Side-chain replacements in an antibody Fv against a bacterial translation initiation factor

The target was a bacterial translation initiation factor, or possibly one domain of it. Its site combined a helical surface with neighboring strands and loops, including both ends of the chain. The binder was an antibody Fv, with residues numbered sequentially along each chain rather than by an antibody scheme. All structures and effects on binding described here came from computation, and none was measured.

Target sequence: MVLQYERSGRGGKEVTILKGQWLESQEMRYREALLKEMKKALGTGGACEERTVVLQGDRRETAKAWLIKQGFTTN

Starting heavy and light chains: VH: QVQLVQSGAEVKKPGASVKVSCKASGYTVTNLLINWVRQAPGQGLEWIGWINPKNGVTKYNEKFKGRVTMTRDTSISTAYMELSRLRSDDTAVYYCATGGLKSDQGMAYWGQGTLVTVSS VL: DIQMTQSPSSLSASVGDRVTITCKASQNIINELAWFQQKPGKAPKALIYSTTKLLSGVPSRFSGSGSGTDFTLTISSLQPEDFATYYCQQTVDSPYTFGQGTKLEIK

Co-folded model of the target and the binder:
């Protein structure tokens, strides 16, 4: 799983983008279910974009910790 | 450990198609991507695309858009890459490669390669 | 597309030397950089992923470093079996492009 922080080009809003080849290869339902779980666990908003999951704010550290607990590798 | 065994070398004329197979053995792979990479003689490596063999989802390098199709047959643990409208500059060794479970390292294990020669 | 540029294109070194090979991306790839070794007539062998993480069975003399656009593969003490061509690859955005390769020859 690759986590990318981004602020420029989104009206100054901070986001954390979850991406990676394995996540991209999953069906949309999987990405939607993952987003739902992460929104609950991290107390944040987000959306699915094409083949990524986007979380509101800089969630890189908390998202990595949660993903590792679920058995993922992260950047 | 995963072993990837590819189909044998092929000689094709321009305009033809080729279909290369990649059979996984020695381990049941449920959440791995099969990547395809080629290497022209004396040249570097070029990523073609990947397929998720569980669900058939693909991603292709746009350079090959409209000419490449990746498929799989899960009953025999085999992935396929078909390249159509072949040109002489498609002459290359074609590799399949895969990685570990829930890992974004997609190319830890490589097939032996399949030479495809396109000549008139 | 993200262009990956390796330096040098080739080099000669002696057994025991410390060797560095660099890889530069045309745009930020975070730390999504892999290194491969390829010997003539053989498939590539993965060495490193995510810039610094060695694959199982890869000797500890291999190490990777860098971030953003500038990355380095280091061999701390060159061995005769390290004669090969080395490739970097970015894995952040499709197409997942490789560098042009660095041919390492032993004197």
């Amino acid at each position: 799983m690759v986590l990318q922080y981004e602020r420029s080009g989104r009206g100054g809003k901070e986001v954390t983008i979850l991406k990676g080849q394995w996540l991209e290869s999953q069906e949309m339902r999987y990405r939607e279910a993952l987003l739902k779980e992460m929104k609950k666990a991290l107390g944040t908003g987000g959306a699915c974009e094409e083949r990524t999951v986007v979380l509101q704010g800089d969630r890189r550290e908390t998202a990595k910790a949660w993903l590792i607990k679920q058995g993922f590798t992260t950047n | 450990q995963v072993q990837l065994v590819q189909s044998g070398a092929e000689v094709k004329k321009p305009g033809a198609s080729v279909k290369v197979s990649c059979k996984a053995s020695g381990y049941t792979v449920t959440n791995l991507l099969i990547n395809w990479v080629r290497q022209a003689p004396g040249q570097g490596l070029e990523w073609i695309g990947w397929i998720n063999p569980k669900n058939g989802v693909t991603k292709y390098n746009e350079k090959f858009k409209g000419r490449v199709t990746m498929t799989r047959d899960t009953s025999i643990s085999t992935a396929y890459m078909e390249l159509s409208r072949l040109r002489s500059d498609d002459t290359a060794v074609y590799y399949c490669a895969t990685g570990g479970l829930k890992s974004d390292q997609g190319m830890a294990y490589w097939g032996q390669g399949t030479l495809v020669t396109v000549s008139s | 597309d993200i262009q990956m540029t390796q330096s040098p294109s080739s080099l000669s070194a002696s057994v025991g030397d410390r060797v560095t090979i660099t890889c530069k991306a045309s745009q930020n790839i975070i730390n999504e950089l892999a290194w491969f070794q390829q010997k003539p007539g053989k498939a590539p062998k993965a060495l490193i992923y995510s810039t610094t993480k060695l694959l199982s069975g890869v000797p500890s003399r291999f190490s990777g470093s860098g971030s953003g656009t500038d990355f380095t593969l280091t061999i701390s003490s060159l061995q005769p079996e390290d004669f090969a061509t080395y490739y970097c690859q970015q894995t952040v955005d499709s197409p997942y492009t490789f560098g042009q390769g660095t041919k390492l020859e032993i004197k």

In the starting model, the heavy chain lay against target Gln21, Trp22, Glu24 and Ser25, while its CDR-H3 loop reached Met1, Gln70 and Gly71. The light chain met Val2, Gln4, Lys19, Gln21 and Thr74. Each step was compared with the parent sequence, meaning the best design up to that point. Below, binder residues are marked heavy or light, and the partners they touch belong to the target.

Step 1. Light asparagine 31 was changed to isoleucine and light aspartate 93 to serine. The asparagine had only grazed target Asn75, while the aspartate formed a salt bridge with Lys19. The pair was predicted to weaken binding, and the starting design remained the parent sequence. The variant could not be placed reliably on the target. Losing a charge pair and putting a hydrophobic group beside a polar residue were both plausible costs, but this step could not separate them.

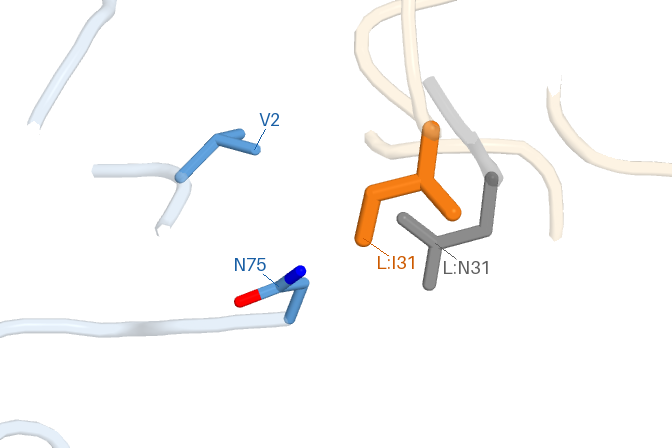
Light asparagine 31 to isoleucine near target Val2 and Asn75, with the old side chain gray, the new one orange and target residues blue. Here and below, any dashes link polar atoms that lie close in one sampled model; the text goes by what most predictions agree on, which may be fewer bonds.

Step 2. Heavy valine 57, which rested against target Ser25, went to lysine, and light valine 92, in faint contact with Lys19, went to tyrosine. Together they were predicted to strengthen binding, and both were carried forward. Heavy Lys57 kept the Ser25 contact and hydrogen-bonded to the backbone of Glu24, although it came near the like charge of Arg31. Light Tyr92 just brushed Gln4 and Lys19. Elsewhere, heavy Leu33 reached Trp22, light Glu32 paired with Lys19, and light Ser50 met Asn75. A long hydrogen-bond donor may have suited the exposed target backbone better than valine did, but neither replacement could be credited alone.

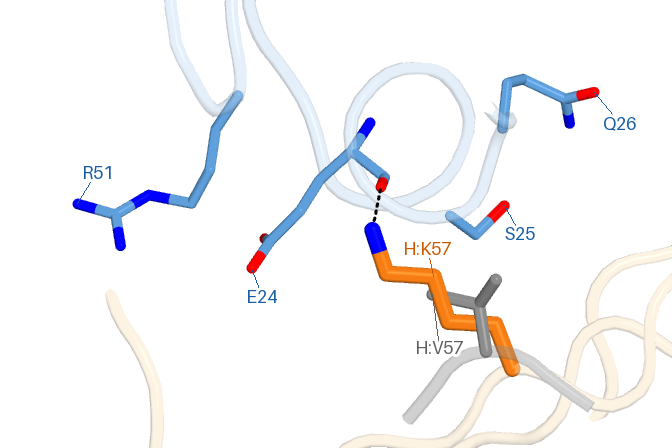
Heavy valine 57 to lysine, with target Glu24, Ser25, Gln26 and Arg51.

Step 3. The replacements were heavy tryptophan 50 to leucine, light lysine 53 to threonine and light tyrosine 92 to tryptophan. Heavy Trp50 had covered target Gln21, Glu24 and Ser25, light Lys53 had hydrogen-bonded to the backbone of Thr74 and Asn75, and light Tyr92 had skimmed Gln4 and Lys19. Predicted binding weakened sharply, so the parent sequence stood. No dependable complex emerged. Leucine lacks the broad face of an indole ring and threonine lacks the reach of lysine, so contacts on both chains may have failed at once.

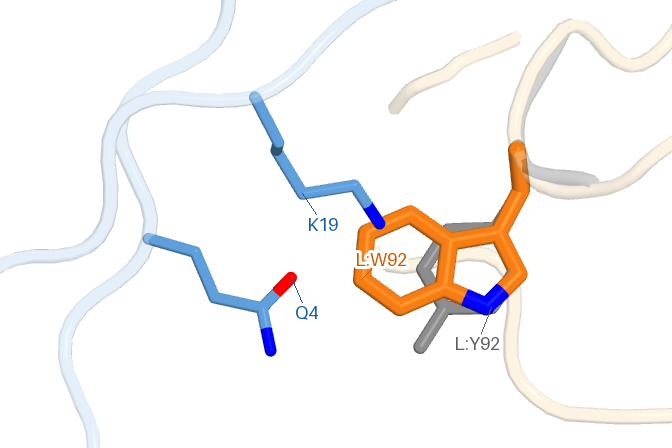
Light tyrosine 92 to tryptophan, overlaid on the parent pose, with target Gln4 and Lys19.

Step 4. Heavy tryptophan 50 became tyrosine and heavy asparagine 52 became leucine. The tryptophan lay across target Gln21, Glu24 and Ser25, and the asparagine hydrogen-bonded to both the side chain and the backbone of Ser25. This variant was predicted to weaken binding greatly and was dropped. Its position on the target was uncertain. Tyrosine offers a smaller ring, and a leucine side chain, though close to asparagine in size, cannot hydrogen-bond. Either change could have loosened the hold on this helix.

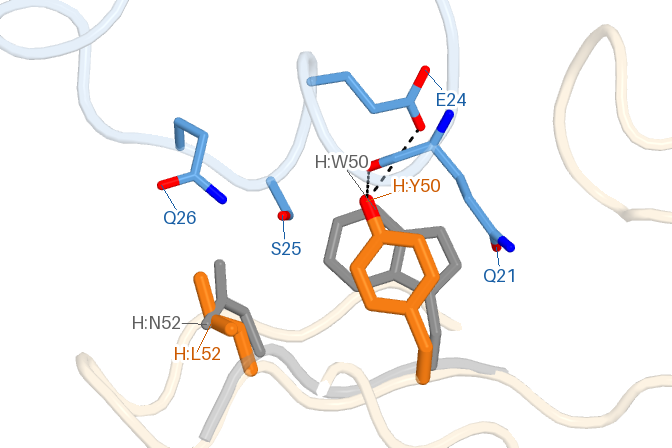
Heavy tryptophan 50 to tyrosine and asparagine 52 to leucine, with target Gln21, Glu24, Ser25 and Gln26.

Step 5. Light asparagine 31, at the edge of contact with target Asn75, was changed to glutamate. This single replacement was predicted to strengthen binding by a large margin and entered the parent sequence. Light Glu31 packed against Asn75 and hydrogen-bonded to it. Heavy Lys102 also settled against Gly71 and light Tyr92 gained a hydrogen bond to Gln4, while light Glu32 lost its salt bridge with Lys19. Glutamate is one carbon longer than asparagine and a good acceptor, which probably let it close the gap. The isoleucine of step 1 could not have made that bond.

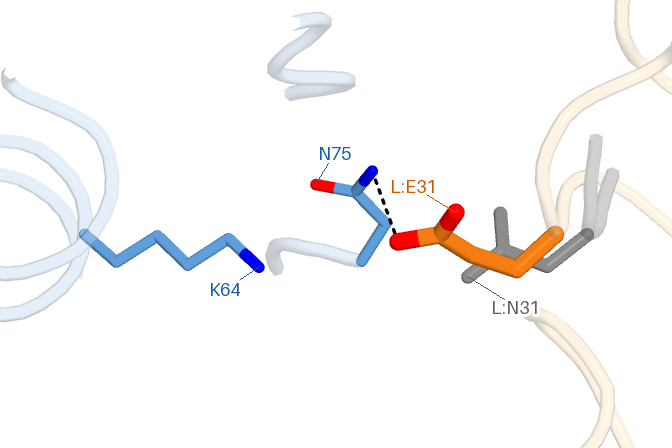
Light asparagine 31 to glutamate, with target Lys64 and Asn75.

Step 6. Heavy leucine 33 went to tyrosine and heavy glycine 106 to isoleucine. The leucine sat against target Gln21 and Trp22, and the glycine scarcely reached Gln21. The combination was predicted to weaken binding and was not kept. Heavy Tyr33 touched the same residues as leucine, but heavy Ile106 found no lasting partner, and heavy Asn35 lost a hydrogen bond to Gln21. Adding bulk at both positions may have crowded the space around that glutamine.

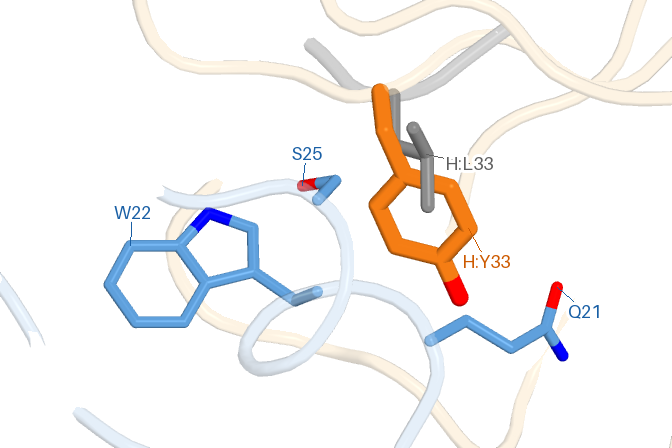
Heavy leucine 33 to tyrosine, with target Gln21, Trp22 and Ser25.

Step 7. From the same parent sequence, heavy leucine 33, on target Gln21 and Trp22, went to valine, and heavy glycine 106, marginally near Gln21, again went to isoleucine. The calculation predicted stronger binding, and both replacements were retained. Heavy Val33 preserved the leucine's contacts, and heavy Ile106 now packed against Gln21. CDR-H3 also rearranged its contacts: heavy Leu101 met Trp22, heavy Asp104 left Met1 and Gly20 for Thr73 and Thr74, and heavy Ser103 lost a hydrogen bond to Thr73. Since this variant differed from the previous one only at heavy position 33, valine was preferred to tyrosine there, perhaps because it left room for the isoleucine. The isoleucine's own contribution was not isolated.

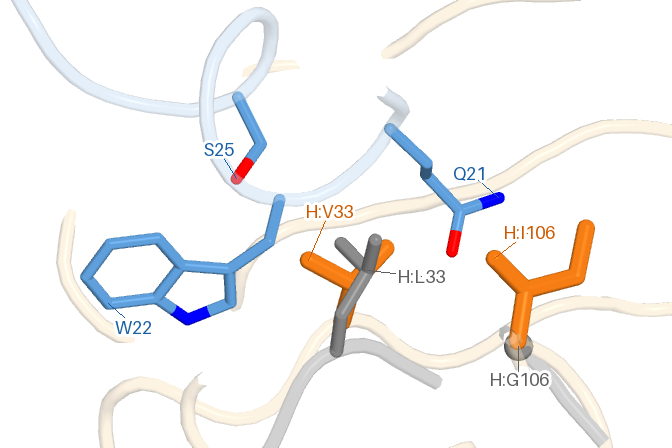
Heavy leucine 33 to valine and glycine 106 to isoleucine, with target Gln21, Trp22 and Ser25.

Step 8. In CDR-H3, heavy leucine 101 became proline, aspartate 104 became asparagine and glutamine 105 became arginine. The leucine had leaned on target Trp22, the aspartate had touched Thr74 and made a backbone hydrogen bond with Thr73, and the glutamine had no consistent partner. The set was predicted to strengthen binding and became the new parent sequence. Heavy Asn104 kept the aspartate's contacts, added a further hydrogen bond to Thr73 and packed against Met1. Heavy Pro101 and Arg105 only grazed Trp22 and Thr73, respectively. Heavy Ser103 regained its bond to Thr73 and light Glu32 bonded to Asn75, while light Tyr96 eased off Gln21. An amide that can both donate and accept may have suited this threonine-rich stretch, and proline may have stiffened the loop, but their shares were unknown.

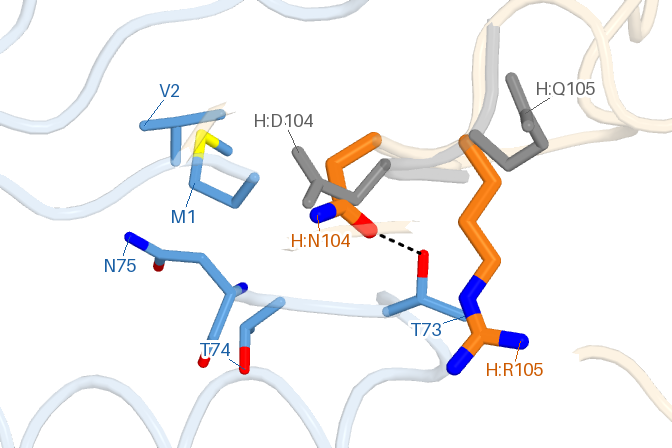
Heavy aspartate 104 to asparagine and glutamine 105 to arginine, with target Met1, Val2, Thr73, Thr74 and Asn75.

Step 9. Heavy asparagine 35, hydrogen-bonded to target Gln21, was changed to tryptophan, and heavy asparagine 52, hydrogen-bonded to Ser25, to glutamate. Much weaker binding was predicted, and neither replacement was kept. The Fv adopted a different pose, with heavy Trp35 against Gln21 and Glu24, and heavy Glu52 in salt bridges with Arg31 and Arg51. Those charge pairs looked attractive, but apparently did not make up for the close polar fit of the small amides.

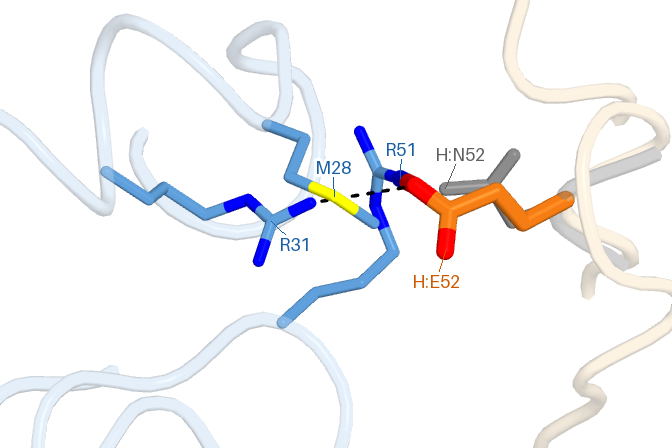
Heavy asparagine 52 to glutamate, with the parent overlaid on the variant's pose and target Met28, Arg31 and Arg51 drawn.

Step 10. Light aspartate 93, which by now formed its salt bridge with target Arg51, was changed to methionine. The replacement was predicted to weaken binding, leaving the parent sequence in place. Light Met93 held no stable contact. Heavy Asn104 gained contacts with Thr73 and Thr74, but heavy Lys59 lost its packing on Glu24, light Ile30 left Gln4, and light Glu32 lost its bond to Asn75. Along with the serine of step 1, this suggested that the negative charge was useful opposite the target's basic residues.

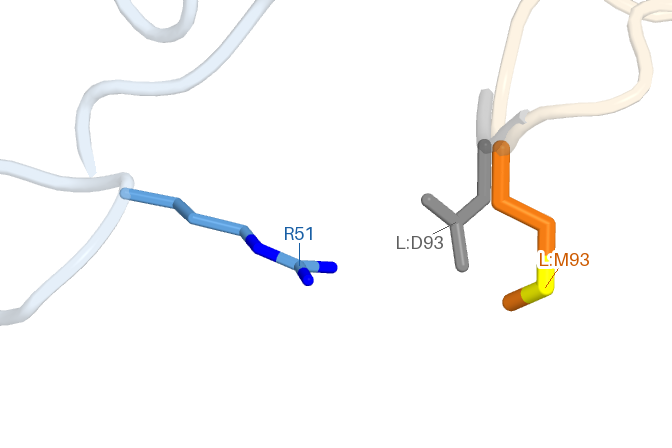
Light aspartate 93 to methionine, with target Arg51.

Step 11. Heavy lysine 57 went to arginine. The lysine had bonded to the backbone of target Glu24 and packed on Ser25, with Arg31 close by. Predicted binding was essentially unchanged, and lysine stayed. Heavy Arg57 hydrogen-bonded to the backbone of Glu24 and Ser25 but no longer packed on the serine, and heavy Asn104 added a bond to the Thr74 backbone. Both long, basic side chains seemed able to do this job, and both faced the like charge of Arg31.

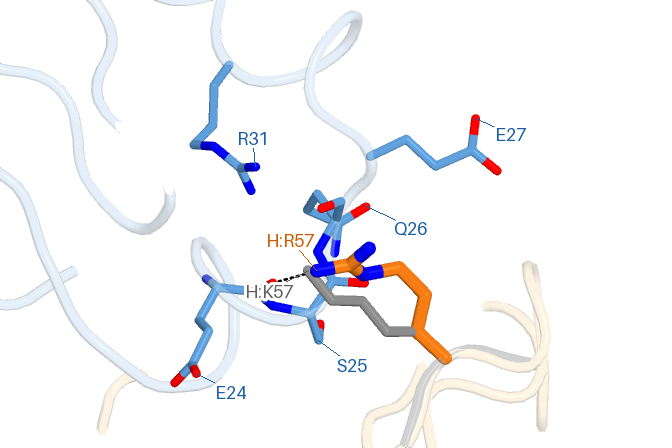
Heavy lysine 57 to arginine, with target Glu24, Ser25, Gln26, Glu27 and Arg31.

Step 12. Light tyrosine 92, which packed against and hydrogen-bonded to target Gln4, was changed to tryptophan. This made little difference to predicted binding, so tyrosine was retained. Light Trp92 lay against Gln4 and Lys19 and made a backbone hydrogen bond with Lys19, while the hydrogen bond to Gln4 and the contact between light Ile30 and Gln4 disappeared. The gains and losses probably balanced. This also pointed toward the other replacements as the trouble in step 3, although the parent sequence had changed since then.

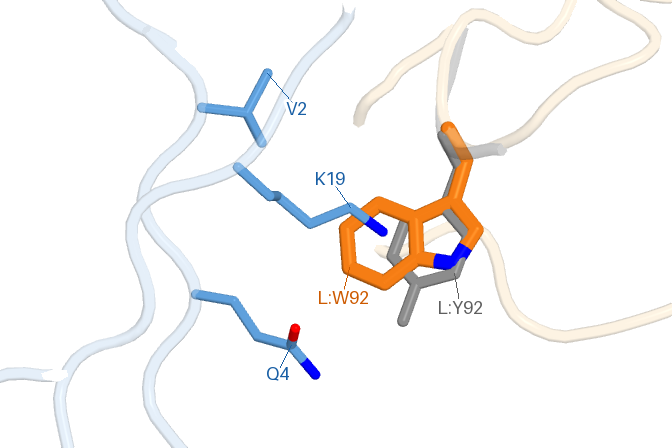
Light tyrosine 92 to tryptophan, with target Val2, Gln4 and Lys19.

Step 13. Heavy asparagine 31 became serine, heavy asparagine 104 became threonine and light tyrosine 92 became arginine. Heavy Asn31 had lightly touched target Trp22, heavy Asn104 had engaged Met1, Thr73 and Thr74, and light Tyr92 had held Gln4. The three together were predicted to weaken binding severely and were discarded. The model gave no trustworthy pose, so contacts could not explain the loss. Threonine may have been too short to replace the amide, or arginine may have been repelled by Lys19.

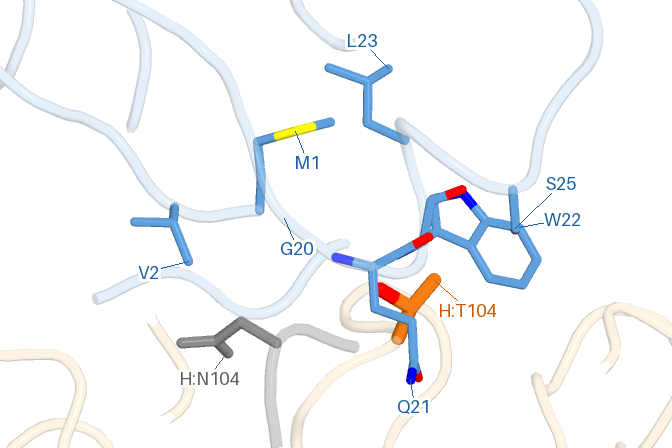
Heavy asparagine 104 to threonine, overlaid on the parent pose, with target Met1, Val2, Gly20, Gln21, Trp22, Leu23 and Ser25.

Step 14. Heavy asparagine 55, hydrogen-bonded to the backbone of target Ser25, went to arginine, and light tyrosine 96, loosely beside Gln21 and Glu24, went to aspartate. The prediction was for far weaker binding, and the parent sequence was kept. The pose shifted, with heavy Arg55 pairing with target Glu50 and light Asp96 with Arg51. Heavy Lys59 lost its packing on Glu24, and light Glu32 its bond to Asn75. As in step 9, new salt bridges seemed to come at the expense of the existing fit.

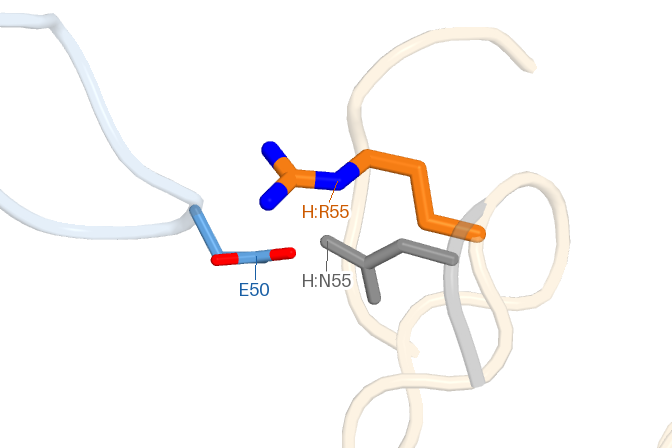
Heavy asparagine 55 to arginine, with the parent overlaid on the variant's pose and target Glu50 drawn.

Step 15. Heavy asparagine 52 was changed to glutamate, heavy isoleucine 106 to tryptophan and light tyrosine 92 to glutamine. The old residues had respectively bonded to target Ser25, packed against Gln21, and both packed on and bonded to Gln4. These replacements were predicted to weaken binding markedly and were not adopted. No convincing arrangement of the complex was found. Glutamate cannot donate a hydrogen bond to a backbone carbonyl, tryptophan may have overfilled the space by Gln21, and glutamine gave up the aromatic ring. Any of these could have contributed.

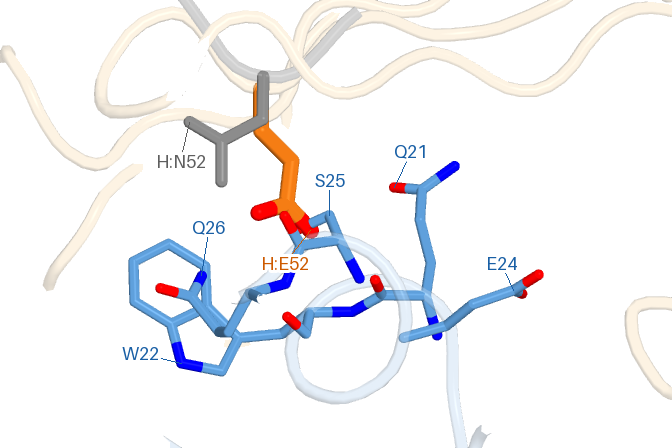
Heavy asparagine 52 to glutamate, overlaid on the parent pose, with target Gln21, Trp22, Glu24, Ser25 and Gln26.

The best design overall was the one from step 8, which had a confidently modelled interface and was predicted to bind far more strongly than the start. It carried heavy Val33, Lys57, Pro101, Asn104, Arg105 and Ile106, together with light Glu31 and Tyr92.

Final sequence: VH: QVQLVQSGAEVKKPGASVKVSCKASGYTVTNLVINWVRQAPGQGLEWIGWINPKNGKTKYNEKFKGRVTMTRDTSISTAYMELSRLRSDDTAVYYCATGGPKSNRIMAYWGQGTLVTVSS VL: DIQMTQSPSSLSASVGDRVTITCKASQNIIEELAWFQQKPGKAPKALIYSTTKLLSGVPSRFSGSGSGTDFTLTISSLQPEDFATYYCQQTYDSPYTFGQGTKLEIK

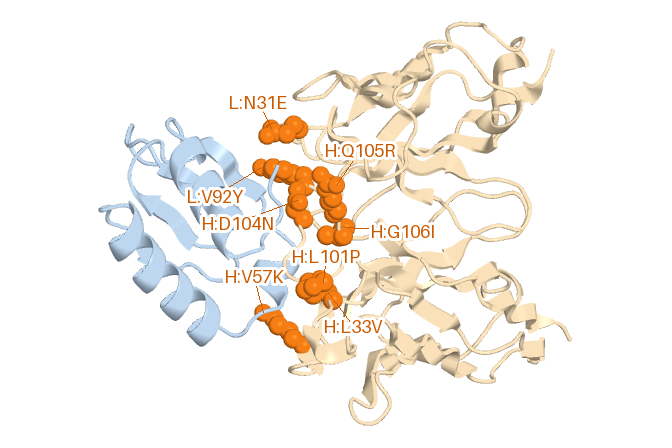
The final complex, with the target pale blue, the binder pale orange and side chains that differ from the start as orange spheres.

Against the target helix from Gln21 to Ser25, the predictions favored a broad aromatic at heavy Trp50, small amides at heavy Asn35, Asn52 and Asn55, and compact hydrophobic side chains at heavy Val33 and Ile106. Every variant that disturbed the tryptophan or those amides fared much worse, though always with other replacements present. Lysine and arginine served about equally at heavy position 57, and heavy Lys59 supplied a salt bridge to Glu24.

Along the target's tail from Gln70 to Asn75, the models favored polar groups with enough reach to hydrogen-bond: heavy Lys102, Ser103 and Asn104, and light Glu31, Glu32 and Lys53. Light Glu31 gave the clearest gain attributable to one replacement. The predictions also favored an aromatic at light position 92 against Gln4, and an acid at light position 93 facing Arg51 or Lys19. They argued against adding bulky rings around Gln21, putting hydrophobic side chains in place of polar contacts, and trading the hydrogen bonds at Ser25 for salt bridges that required a different pose.